Worked problems at a helical, leucine-lined surface

The surface covered here belongs to a thioredoxin domain-containing protein from Pedobacter. It combines a greasy, leucine-rich helix near the start of the chain with nearby loops that offer small side chains, exposed backbone and scattered lysines. The binder is an 85-residue minibinder with three helices. Structures and outcomes alike are computed, by comparing how a model rates each predicted interface; nothing is measured. Each variant is made from the current lead, the best design so far.

Target sequence: MKSSDLKILSLMLLLLFTSSVKGQLKAVSWKKISGITLQNKNGKNQNIAPTGLTVLVFLSPECPLCRNYIPVLNALQKKYTEVRIFGIFPGAAYTAKQISDFQNEYKVSFNMLIDRKKELTHHLKATTTPECILISKLGAIPYRGLIDNWASGLGQKRKVTTEKFLENAIDDVLNQRIPATSQTKPVGCLINDI
Starting binder, the first current lead: GKRLLRIFLRIAKEILRELSNSGEADEDDVEELQEMLQILEEKFDSDGGDPSALYYEDLEVFIEFLIELYIEVERRRRRRRRRRR

Modelled complex:
């Protein structure tokens, strides 16, 4: 047995120890995410670089819940200037002009990118718009799911939001804490051809 | 403790160096792991006392990716040895 095999076994034992204490987080490779070419609102190719705490929010212009959440996402971007928020529009159905028109109509203040081939969508296993994924600089996913609990489904909305899942997760991570809720089941419009 | 964690970081660094020097590991994967290790070492050396819970979550991500790369390289080595026979 190689010396390297013994070293790998010791690291596997460390994983067992830490995983049993902290619960399970999903993770992604930033190298793989950064290698996926997306399209911006000007029709140019753009990739997402791993420069810091990042929020990816899967959106559709024709989804009413997505439209209603734009003001919430704008406020989060304003409150947390060190966090990068990207709206991800899955599929080839959307042109750069349609996304630019959406930005102007709904006053979107965060970055918007088209995932024309759904490569990022499939890699992250996103199923729903809106669906958000919070990704650390190293690729941990401390939270994914609902933006908040305002909507209980299409056509049903609370009078008062009682759980701000995404905001609380951002705040926890920025303060070196693990979010109390690491995953929720997204509600909204299904992403076609999943 | 912090002493045990330093030992594990050193072990991981040695494995990553071996994978890098072998020329058999994907260069993009090695580069990604080297960058992750640098971030973890910088956080470890910074003032601030004991590592946070979030630090351990980031460490787990790094170690899982390192182990995956090691296994992939060993699988490729086994395939090459079989073809030479």
């Amino acid at each position: 047995m190689k010396s390297s095999d013994l070293k790998i076994l010791s690291l596997m034992l460390l994983l067992l120890f830490t995983s049993s204490v902290k619960g399970q987080l999903k993770a992604v490779s930033w190298k793989k995410i950064s290698g996926i070419t997306l399209q911006n609102k000007n029709g140019k190719n753009q990739n997402i670089a791993p420069t810091g705490l990042t929020v990816l929010v899967f959106l559709s212009p024709e989804c009413p819940l997505c439209r209603n959440y734009i003001p919430v996402l704008n406020a989060l971007q304003k409150k947390y200037t060190e966090v990068r928020i990207f709206g991800i529009f899955p599929g080839a159905a959307y042109t750069a002009k349609q996304i630019s028109d959406f930005q102007n109509e709904y006053k979107v203040s965060f970055n918007m990118l088209i995932d024309r081939k759904k490569e990022l969508t499939h890699h992250l296993k996103a199923t729903t718009t809106p669906e958000c994924i919070l990704i650390s600089k190293l690729g941990a996913i401390p939270y994914r799911g609902l933006i908040d609990n305002w909507a209980s489904g299409l056509g049903q909305k609370r009078k008062v939001t009682t759980e701000k899942f995404l905001e609380n997760a951002i705040d926890d991570v920025l303060n070196q804490r693990i979010p109390a809720t690491s995953q929720t089941k997204p509600v909204g419009c299904l992403i076609n051809d999943i | 403790g912090k002493r045990l964690l330093r030992i594990f970081l050193r072990i991981a660094k040695e494995i990553l160096r071996e994978l890098s020097n072998s020329g058999e590991a994907d260069e993009d994967d090695v580069e990604e792991l080297q960058e992750m290790l640098q971030i973890l070492e910088e956080k470890f050396d910074s003032d601030g006392g004991d590592p946070s819970a979030l630090y351990y979550e980031d460490l787990e991500v790094f170690i899982e990716f390192l182990i995956e790369l090691y296994i992939e390289v060993e699988r490729r080595r086994r395939r090459r040895r079989r073809r030479r026979r």

1. Problem: Predict the consequence of Ala12Gln (binder helix 1) with Asp58Asn (helix 3) for target engagement. Solution: Probably weaker engagement, so the current lead stays. In the lead, Ala12 only grazes target Leu11, while Asp58 hydrogen-bonds to target Ser136 and packs against Leu138. The variant's pose is too uncertain to read new contacts. Asn58 loses the acid's charge, which may matter, but the two swaps are not separated.

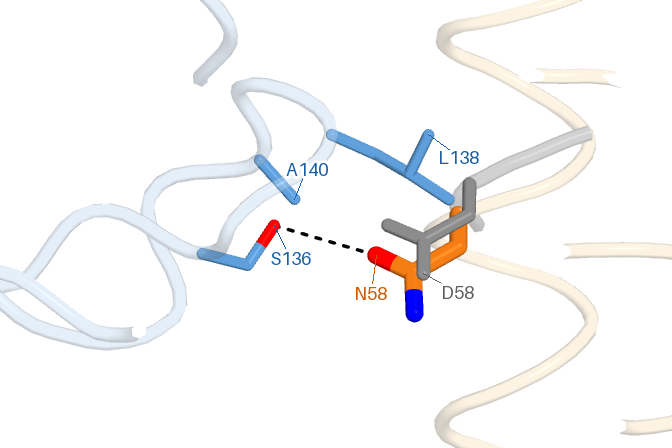
Close-up of Asp58Asn near target Ser136, Leu138 and Ala140, with the old side chain gray, the new one orange and the target's residues blue. Here and below, any dashes link polar atoms that lie close in one sampled model; some don't hold up in repeat predictions, and the text doesn't count them.

2. Problem: Would Tyr70Asn and Glu74Leu, both towards the end of helix 3, hurt how this binder sticks to the target? Solution: No, the prediction shows no real effect, and the current lead stays. Tyr70 had packed on target Ser4 and Ile8 and hydrogen-bonded to Asp5; Glu74 had paired with Lys2. Neither replacement holds a steady contact, and the pose shifts. These contacts at the start of the target chain probably add little.

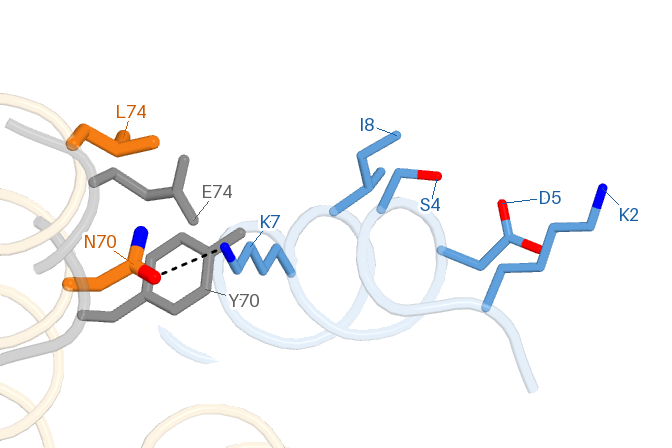
Close-up of Tyr70Asn and Glu74Leu near target Lys2, Ser4, Asp5, Lys7 and Ile8.

3. Problem: What happens to binding if we go with Glu32Ala (helix 2) and Leu54Phe (start of helix 3)? Solution: It is predicted to get weaker, and the current lead stays. Glu32 hydrogen-bonds to target Ser29 and to the backbone of Trp30 and Lys31; Leu54 packs on Val173 and Gln176. The new pose is unreliable, but alanine cannot make the hydrogen bonds that Glu32's side chain made, a likely part of the loss.

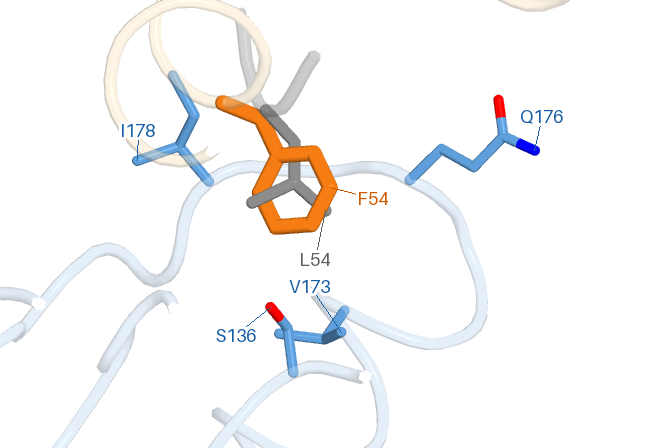
Close-up of Leu54Phe near target Ser136, Val173, Gln176 and Ile178.

4. Problem: Predict the consequence of Asp58Val and Leu66Trp, both in helix 3, for target engagement. Solution: Probably much weaker engagement; the current lead stays. Asp58 again starts with its Ser136 hydrogen bond and Leu138 packing, and Leu66 merely skims target Leu11. No trustworthy new contacts emerge. Valine cannot hydrogen-bond through its side chain, and tryptophan is far bulkier than leucine; either could contribute.

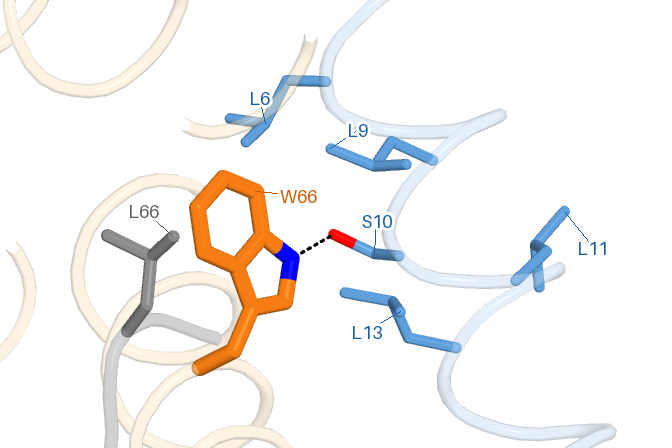
Close-up of Leu66Trp near target Leu6, Leu9, Ser10, Leu11 and Leu13.

5. Problem: Would Phe8Ile (helix 1) and Glu60Lys (middle of helix 3) hurt how this binder sticks to the target? Solution: No, the pair is predicted to help, and this variant becomes the current lead. Ile8 keeps only the Leu14 part of Phe8's packing on Ser10, Leu11 and Leu14. Lys60 keeps Leu15 but gives up hydrogen bonds to Thr18 and the backbone of Ser19. Elsewhere, Glu57 gains a hydrogen bond to the backbone of Leu25, and Leu54 reaches Ile178. The direct contacts shrink, so they do not explain the gain.

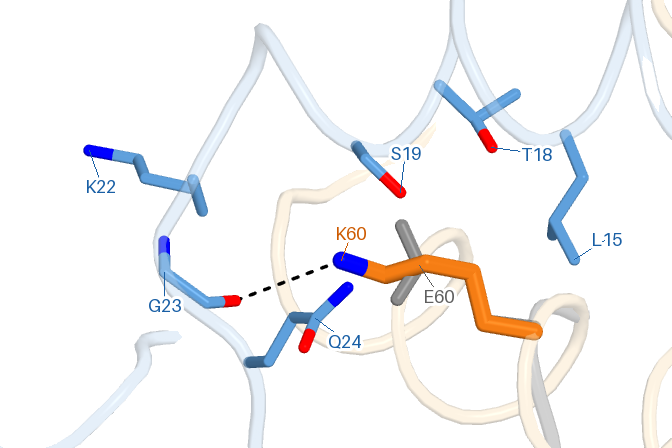
Close-up of Glu60Lys near target Leu15, Thr18, Ser19, Lys22, Gly23 and Gln24.

6. Problem: What happens to binding if we go with Leu4Gly (start of helix 1) and Glu31Gln (helix 2)? Solution: Nothing much, by prediction; the current lead stays. Leu4 has no steady target contact before or after. Glu31 lies only loosely near target Lys31, and Gln31 loses even that. With so little contact at stake, a flat result is unsurprising.

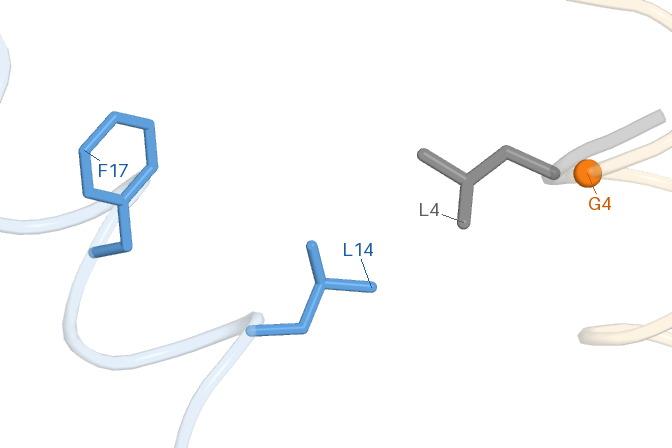
Close-up of Leu4Gly near target Leu14 and Phe17.

7. Problem: Predict the consequence of Ala53Phe and Leu54Arg, neighbors at the start of helix 3, for target engagement. Solution: Probably far weaker engagement, so the current lead stays. Ala53 sits lightly by target Gln176 and Ile178, while Leu54 packs on Val173, Gln176 and Ile178. The new pose cannot be trusted. Arginine puts a charge where a nonpolar side chain had packed, a plausible cost, though Phe53 may share the blame.

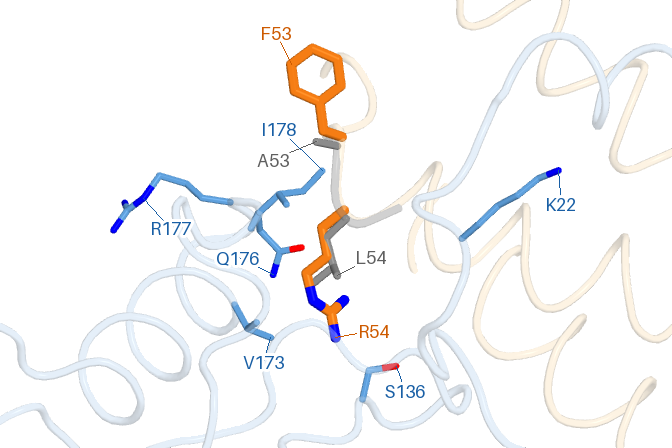
Close-up of Leu54Arg and Ala53Phe near target Lys22, Ser136, Val173, Gln176, Arg177 and Ile178.

8. Problem: Would Glu32Gly (helix 2) and Leu54Tyr (helix 3) hurt how this binder sticks to the target? Solution: Yes, badly, according to the prediction; the current lead stays. Tyr54 actually touches more of the target, adding Leu25, Ser136 and Arg177 to Leu54's partners. Gly32, however, has no side chain to replace Glu32's hydrogen bonds to Ser29 and the Trp30 and Lys31 backbone. That loss probably outweighs the added packing.

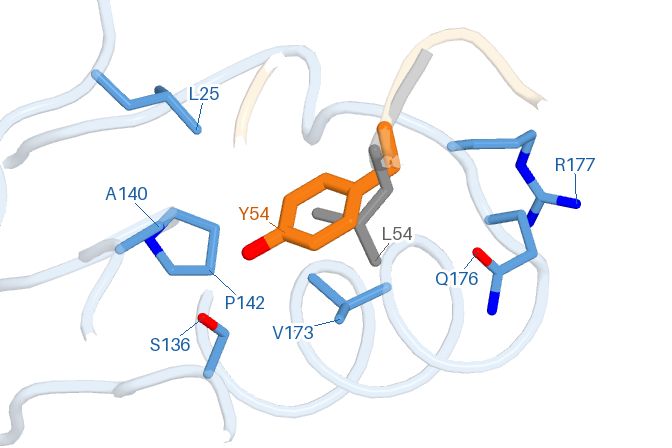
Close-up of Leu54Tyr near target Leu25, Ser136, Ala140, Pro142, Val173, Gln176 and Arg177.

9. Problem: What happens to binding if we go with Glu18Asn (end of helix 1) and Lys60Glu (helix 3)? Solution: It is expected to weaken, and the current lead stays. Glu18 had a salt bridge with target Lys7 and a hydrogen bond to Ser4; Asn18 holds neither. Glu60 packs on Leu15, as Lys60 did, but Glu57 loses its hydrogen bond to the Leu25 backbone. Neutral asparagine cannot pair with lysine's charge, which may explain part of the drop.

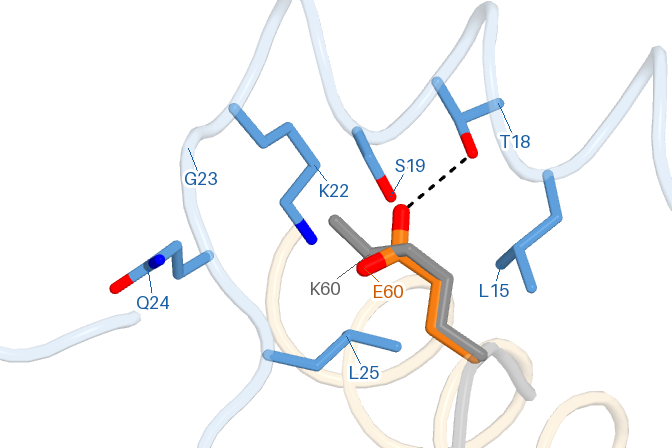
Close-up of Lys60Glu near target Leu15, Thr18, Ser19, Lys22, Gly23, Gln24 and Leu25.

10. Problem: Predict the consequence of Glu32Gln (helix 2) and Glu57Tyr (helix 3) for target engagement. Solution: Probably much weaker engagement; the current lead stays. Gln32 is left only loosely near Ser29, Trp30 and Lys31, without Glu32's hydrogen bonds. Tyr57 trades Glu57's bond to the Leu25 backbone for one to Ile141's, and packs on Ala140 and Ile178. Losing the negative charge beside Lys31 may hurt, but the swaps came together.

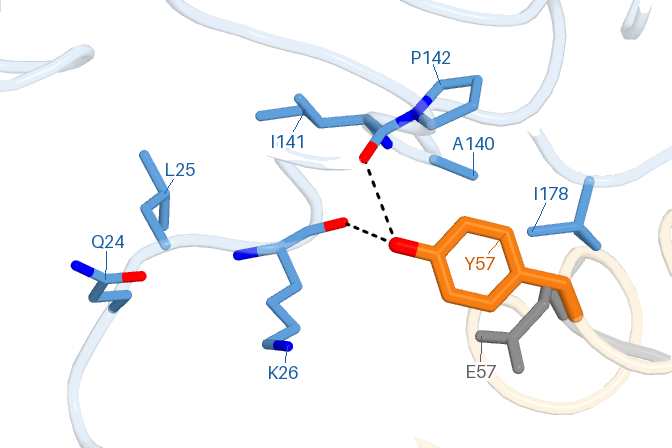
Close-up of Glu57Tyr near target Gln24, Leu25, Lys26, Ala140, Ile141, Pro142 and Ile178.

11. Problem: Would Ile15Glu (helix 1) and Leu54Ser (helix 3) hurt how this binder sticks to the target? Solution: Yes, it's predicted to hurt a great deal, so the current lead stays. Glu15 keeps Ile15's contacts with target Lys7 and Ile8 and gains a hydrogen bond to Ser4, but Glu14 loses its salt bridge with Lys7. Ser54 keeps only Gln176, dropping Val173 and Ile178. Serine is probably too small and polar to replace leucine's packing.

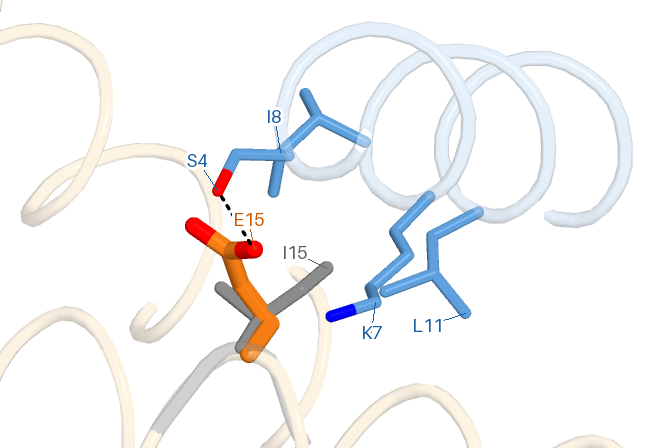
Close-up of Ile15Glu near target Ser4, Lys7, Ile8 and Leu11.

12. Problem: What happens to binding if we go with Leu4Phe (helix 1) and Leu40Phe (helix 2)? Solution: Binding gets far weaker in the prediction, and the current lead stays. Leu4 makes no steady contact, whereas Leu40 packs on target Leu138. The new pose is too doubtful to show what either phenylalanine does. The added bulk may fit poorly, but which position suffers is unresolved.

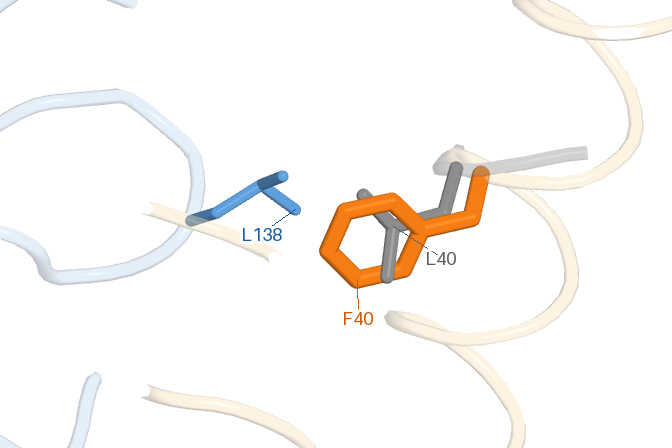
Close-up of Leu40Phe near target Leu138.

13. Problem: Predict the consequence of Glu35Asp (helix 2) and Phe65Ala (helix 3) for target engagement. Solution: Probably weaker engagement; the current lead stays. Phe65 packs on target Val28 and Ser29, and Ala65 reaches neither. Glu35 had only a faint contact with Lys31, which Asp35 loses. The missing aromatic bulk is the likelier cause, though not an isolated one.

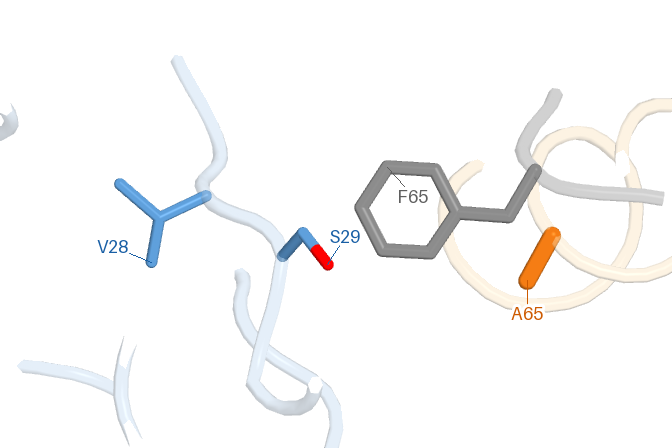
Close-up of Phe65Ala near target Val28 and Ser29.

14. Problem: Would Ile39Glu (helix 2) and Asp58Tyr (helix 3) hurt how this binder sticks to the target? Solution: No, it should help, by prediction, and this variant becomes the current lead. Glu39 keeps Ile39's packing on target Lys137 and Leu138 and adds a salt bridge with Lys137. Tyr58 gives up Asp58's Ser136 hydrogen bond but packs on Ser136, Leu138 and Ala140. The pose also shifts, bringing Leu5 and Ile8 onto Phe17. Opposite charges at Lys137 plausibly help, but credit cannot be divided.

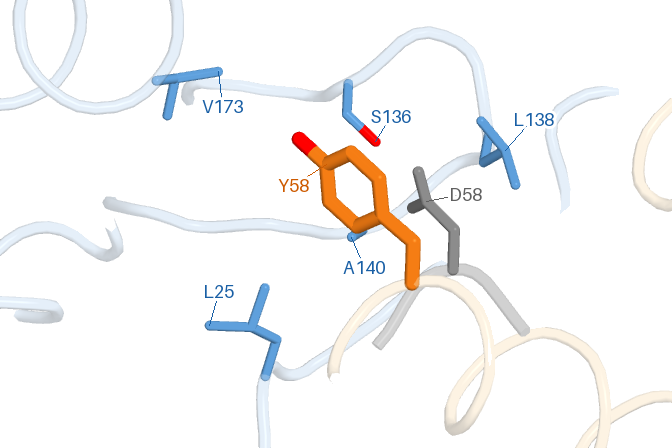
Close-up of Asp58Tyr near target Leu25, Ser136, Leu138, Ala140 and Val173.

15. Problem: What happens to binding if we go with Glu18Leu (helix 1) and Phe65Tyr (helix 3)? Solution: It gets much weaker, the model predicts, and the current lead stays. Glu18 pairs with target Lys7, and Phe65 packs on Ala27 and Val28. New contacts cannot be read with confidence. Leucine cannot form the salt bridge, and tyrosine brings a polar hydroxyl to a nonpolar contact; either may matter.

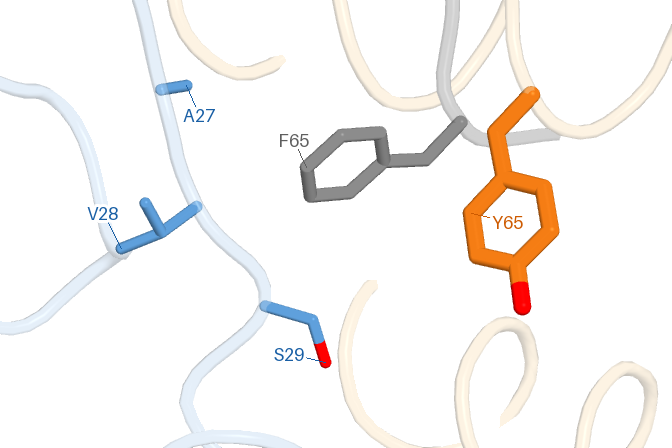
Close-up of Phe65Tyr near target Ala27, Val28 and Ser29.

16. Problem: Predict the consequence of Glu32Leu (helix 2) and Tyr56Leu (helix 3) for target engagement. Solution: Probably far weaker engagement, leaving the current lead in place. Glu32 still hydrogen-bonds to Ser29 and the backbone of Trp30 and Lys31, while Tyr56 packs on Phe17 and Val21. The variant's pose is not dependable. Leucine cannot replace Glu32's hydrogen bonds, a likely loss, though removing Tyr56's aromatic ring may add to it.

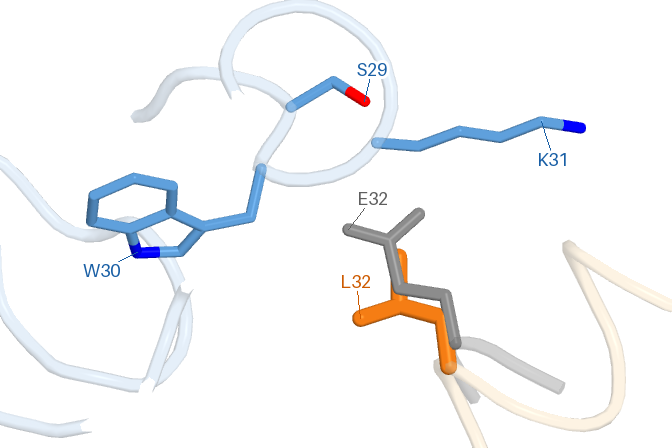
Close-up of Glu32Leu near target Ser29, Trp30 and Lys31.

17. Problem: Would Ala53Gln and Leu54Met, side by side at the start of helix 3, hurt how this binder sticks to the target? Solution: No, the prediction favors them, and this variant becomes the current lead. Gln53 keeps Ala53's packing on target Ile178 and adds a hydrogen bond to its backbone. Met54 gives up Val173 but packs on Leu25, Gln176, Arg177 and Ile178, with a backbone-to-backbone hydrogen bond to Gln176. Methionine stays nonpolar, and glutamine adds polar reach; both may contribute.

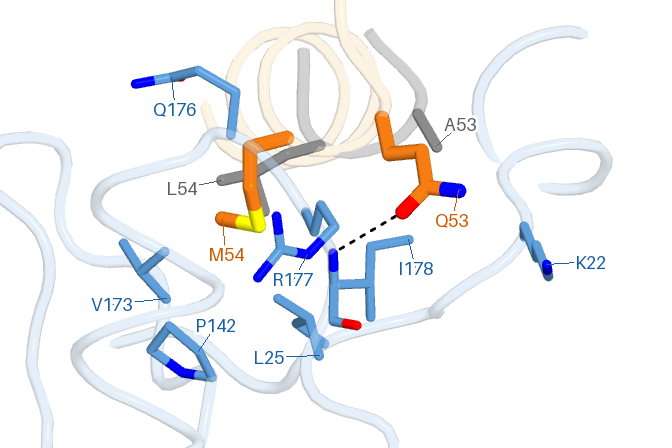
Close-up of Leu54Met and Ala53Gln near target Lys22, Leu25, Pro142, Val173, Gln176, Arg177 and Ile178.

18. Problem: What happens to binding if we go with Tyr58Asp and Glu64Thr, both in helix 3? Solution: Nothing really; it's predicted to be roughly unchanged, and the current lead stays. Asp58 restores the Ser136 hydrogen bond and Leu138 packing but loses Ala140. Thr64 packs on Leu25, while Met54 loses Leu25 and Ile178. Polar and aromatic contacts may be nearly interchangeable at position 58, unless Thr64 masks a difference.

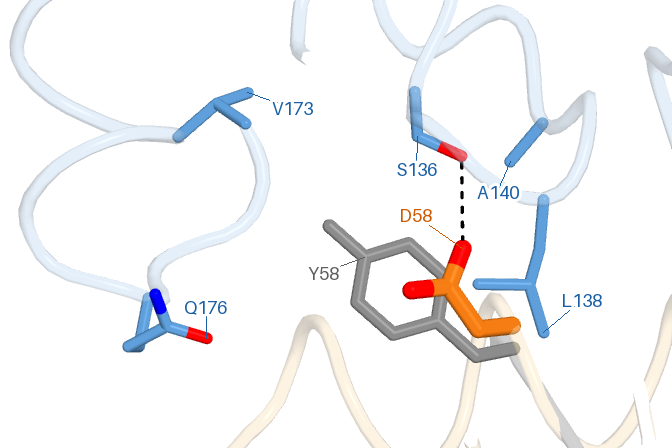
Close-up of Tyr58Asp near target Ser136, Leu138, Ala140, Val173 and Gln176.

The overall best is the variant from problem 17, predicted to engage the target far better than the starting design. It carries Phe8Ile, Ile39Glu, Ala53Gln, Leu54Met, Asp58Tyr and Glu60Lys.

Final binder: GKRLLRIILRIAKEILRELSNSGEADEDDVEELQEMLQELEEKFDSDGGDPSQMYYEYLKVFIEFLIELYIEVERRRRRRRRRRR

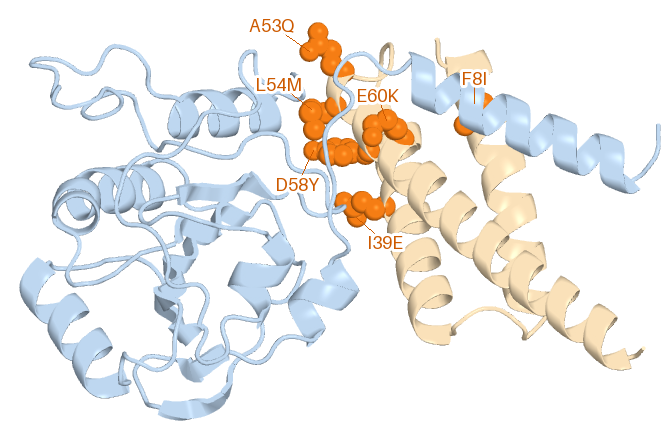
The whole final complex, with the target pale blue, the binder pale orange and the side chains that differ from the start shown as orange spheres.

What this target wants from a binder

The predictions favor an acid at position 32, facing target Ser29, Trp30 and Lys31: alanine, glycine, glutamine and leucine all appear in weaker variants, though always with a second swap. They also favor acids at 18, opposite Lys7, and at 39, opposite Lys137. Position 54 seems to want a flexible nonpolar side chain, leucine or better methionine; phenylalanine, tyrosine, serine and arginine all accompany losses. Glutamine at 53 suits the Ile178 backbone, and phenylalanine at 65 suits the patch around Val28.

Position 58 accepts tyrosine or aspartate, while asparagine and valine appear in weaker variants. Lysine at 60 looks preferable to glutamate, for reasons the contacts leave unclear. Positions 4, 31, 70 and 74 tolerated some changes, but Leu4Phe came with a large loss. Above all, avoid stripping the acids that face lysines, or putting charge or small polar groups at position 54. Because swaps came in pairs, each lesson remains a modelled tendency, not proof.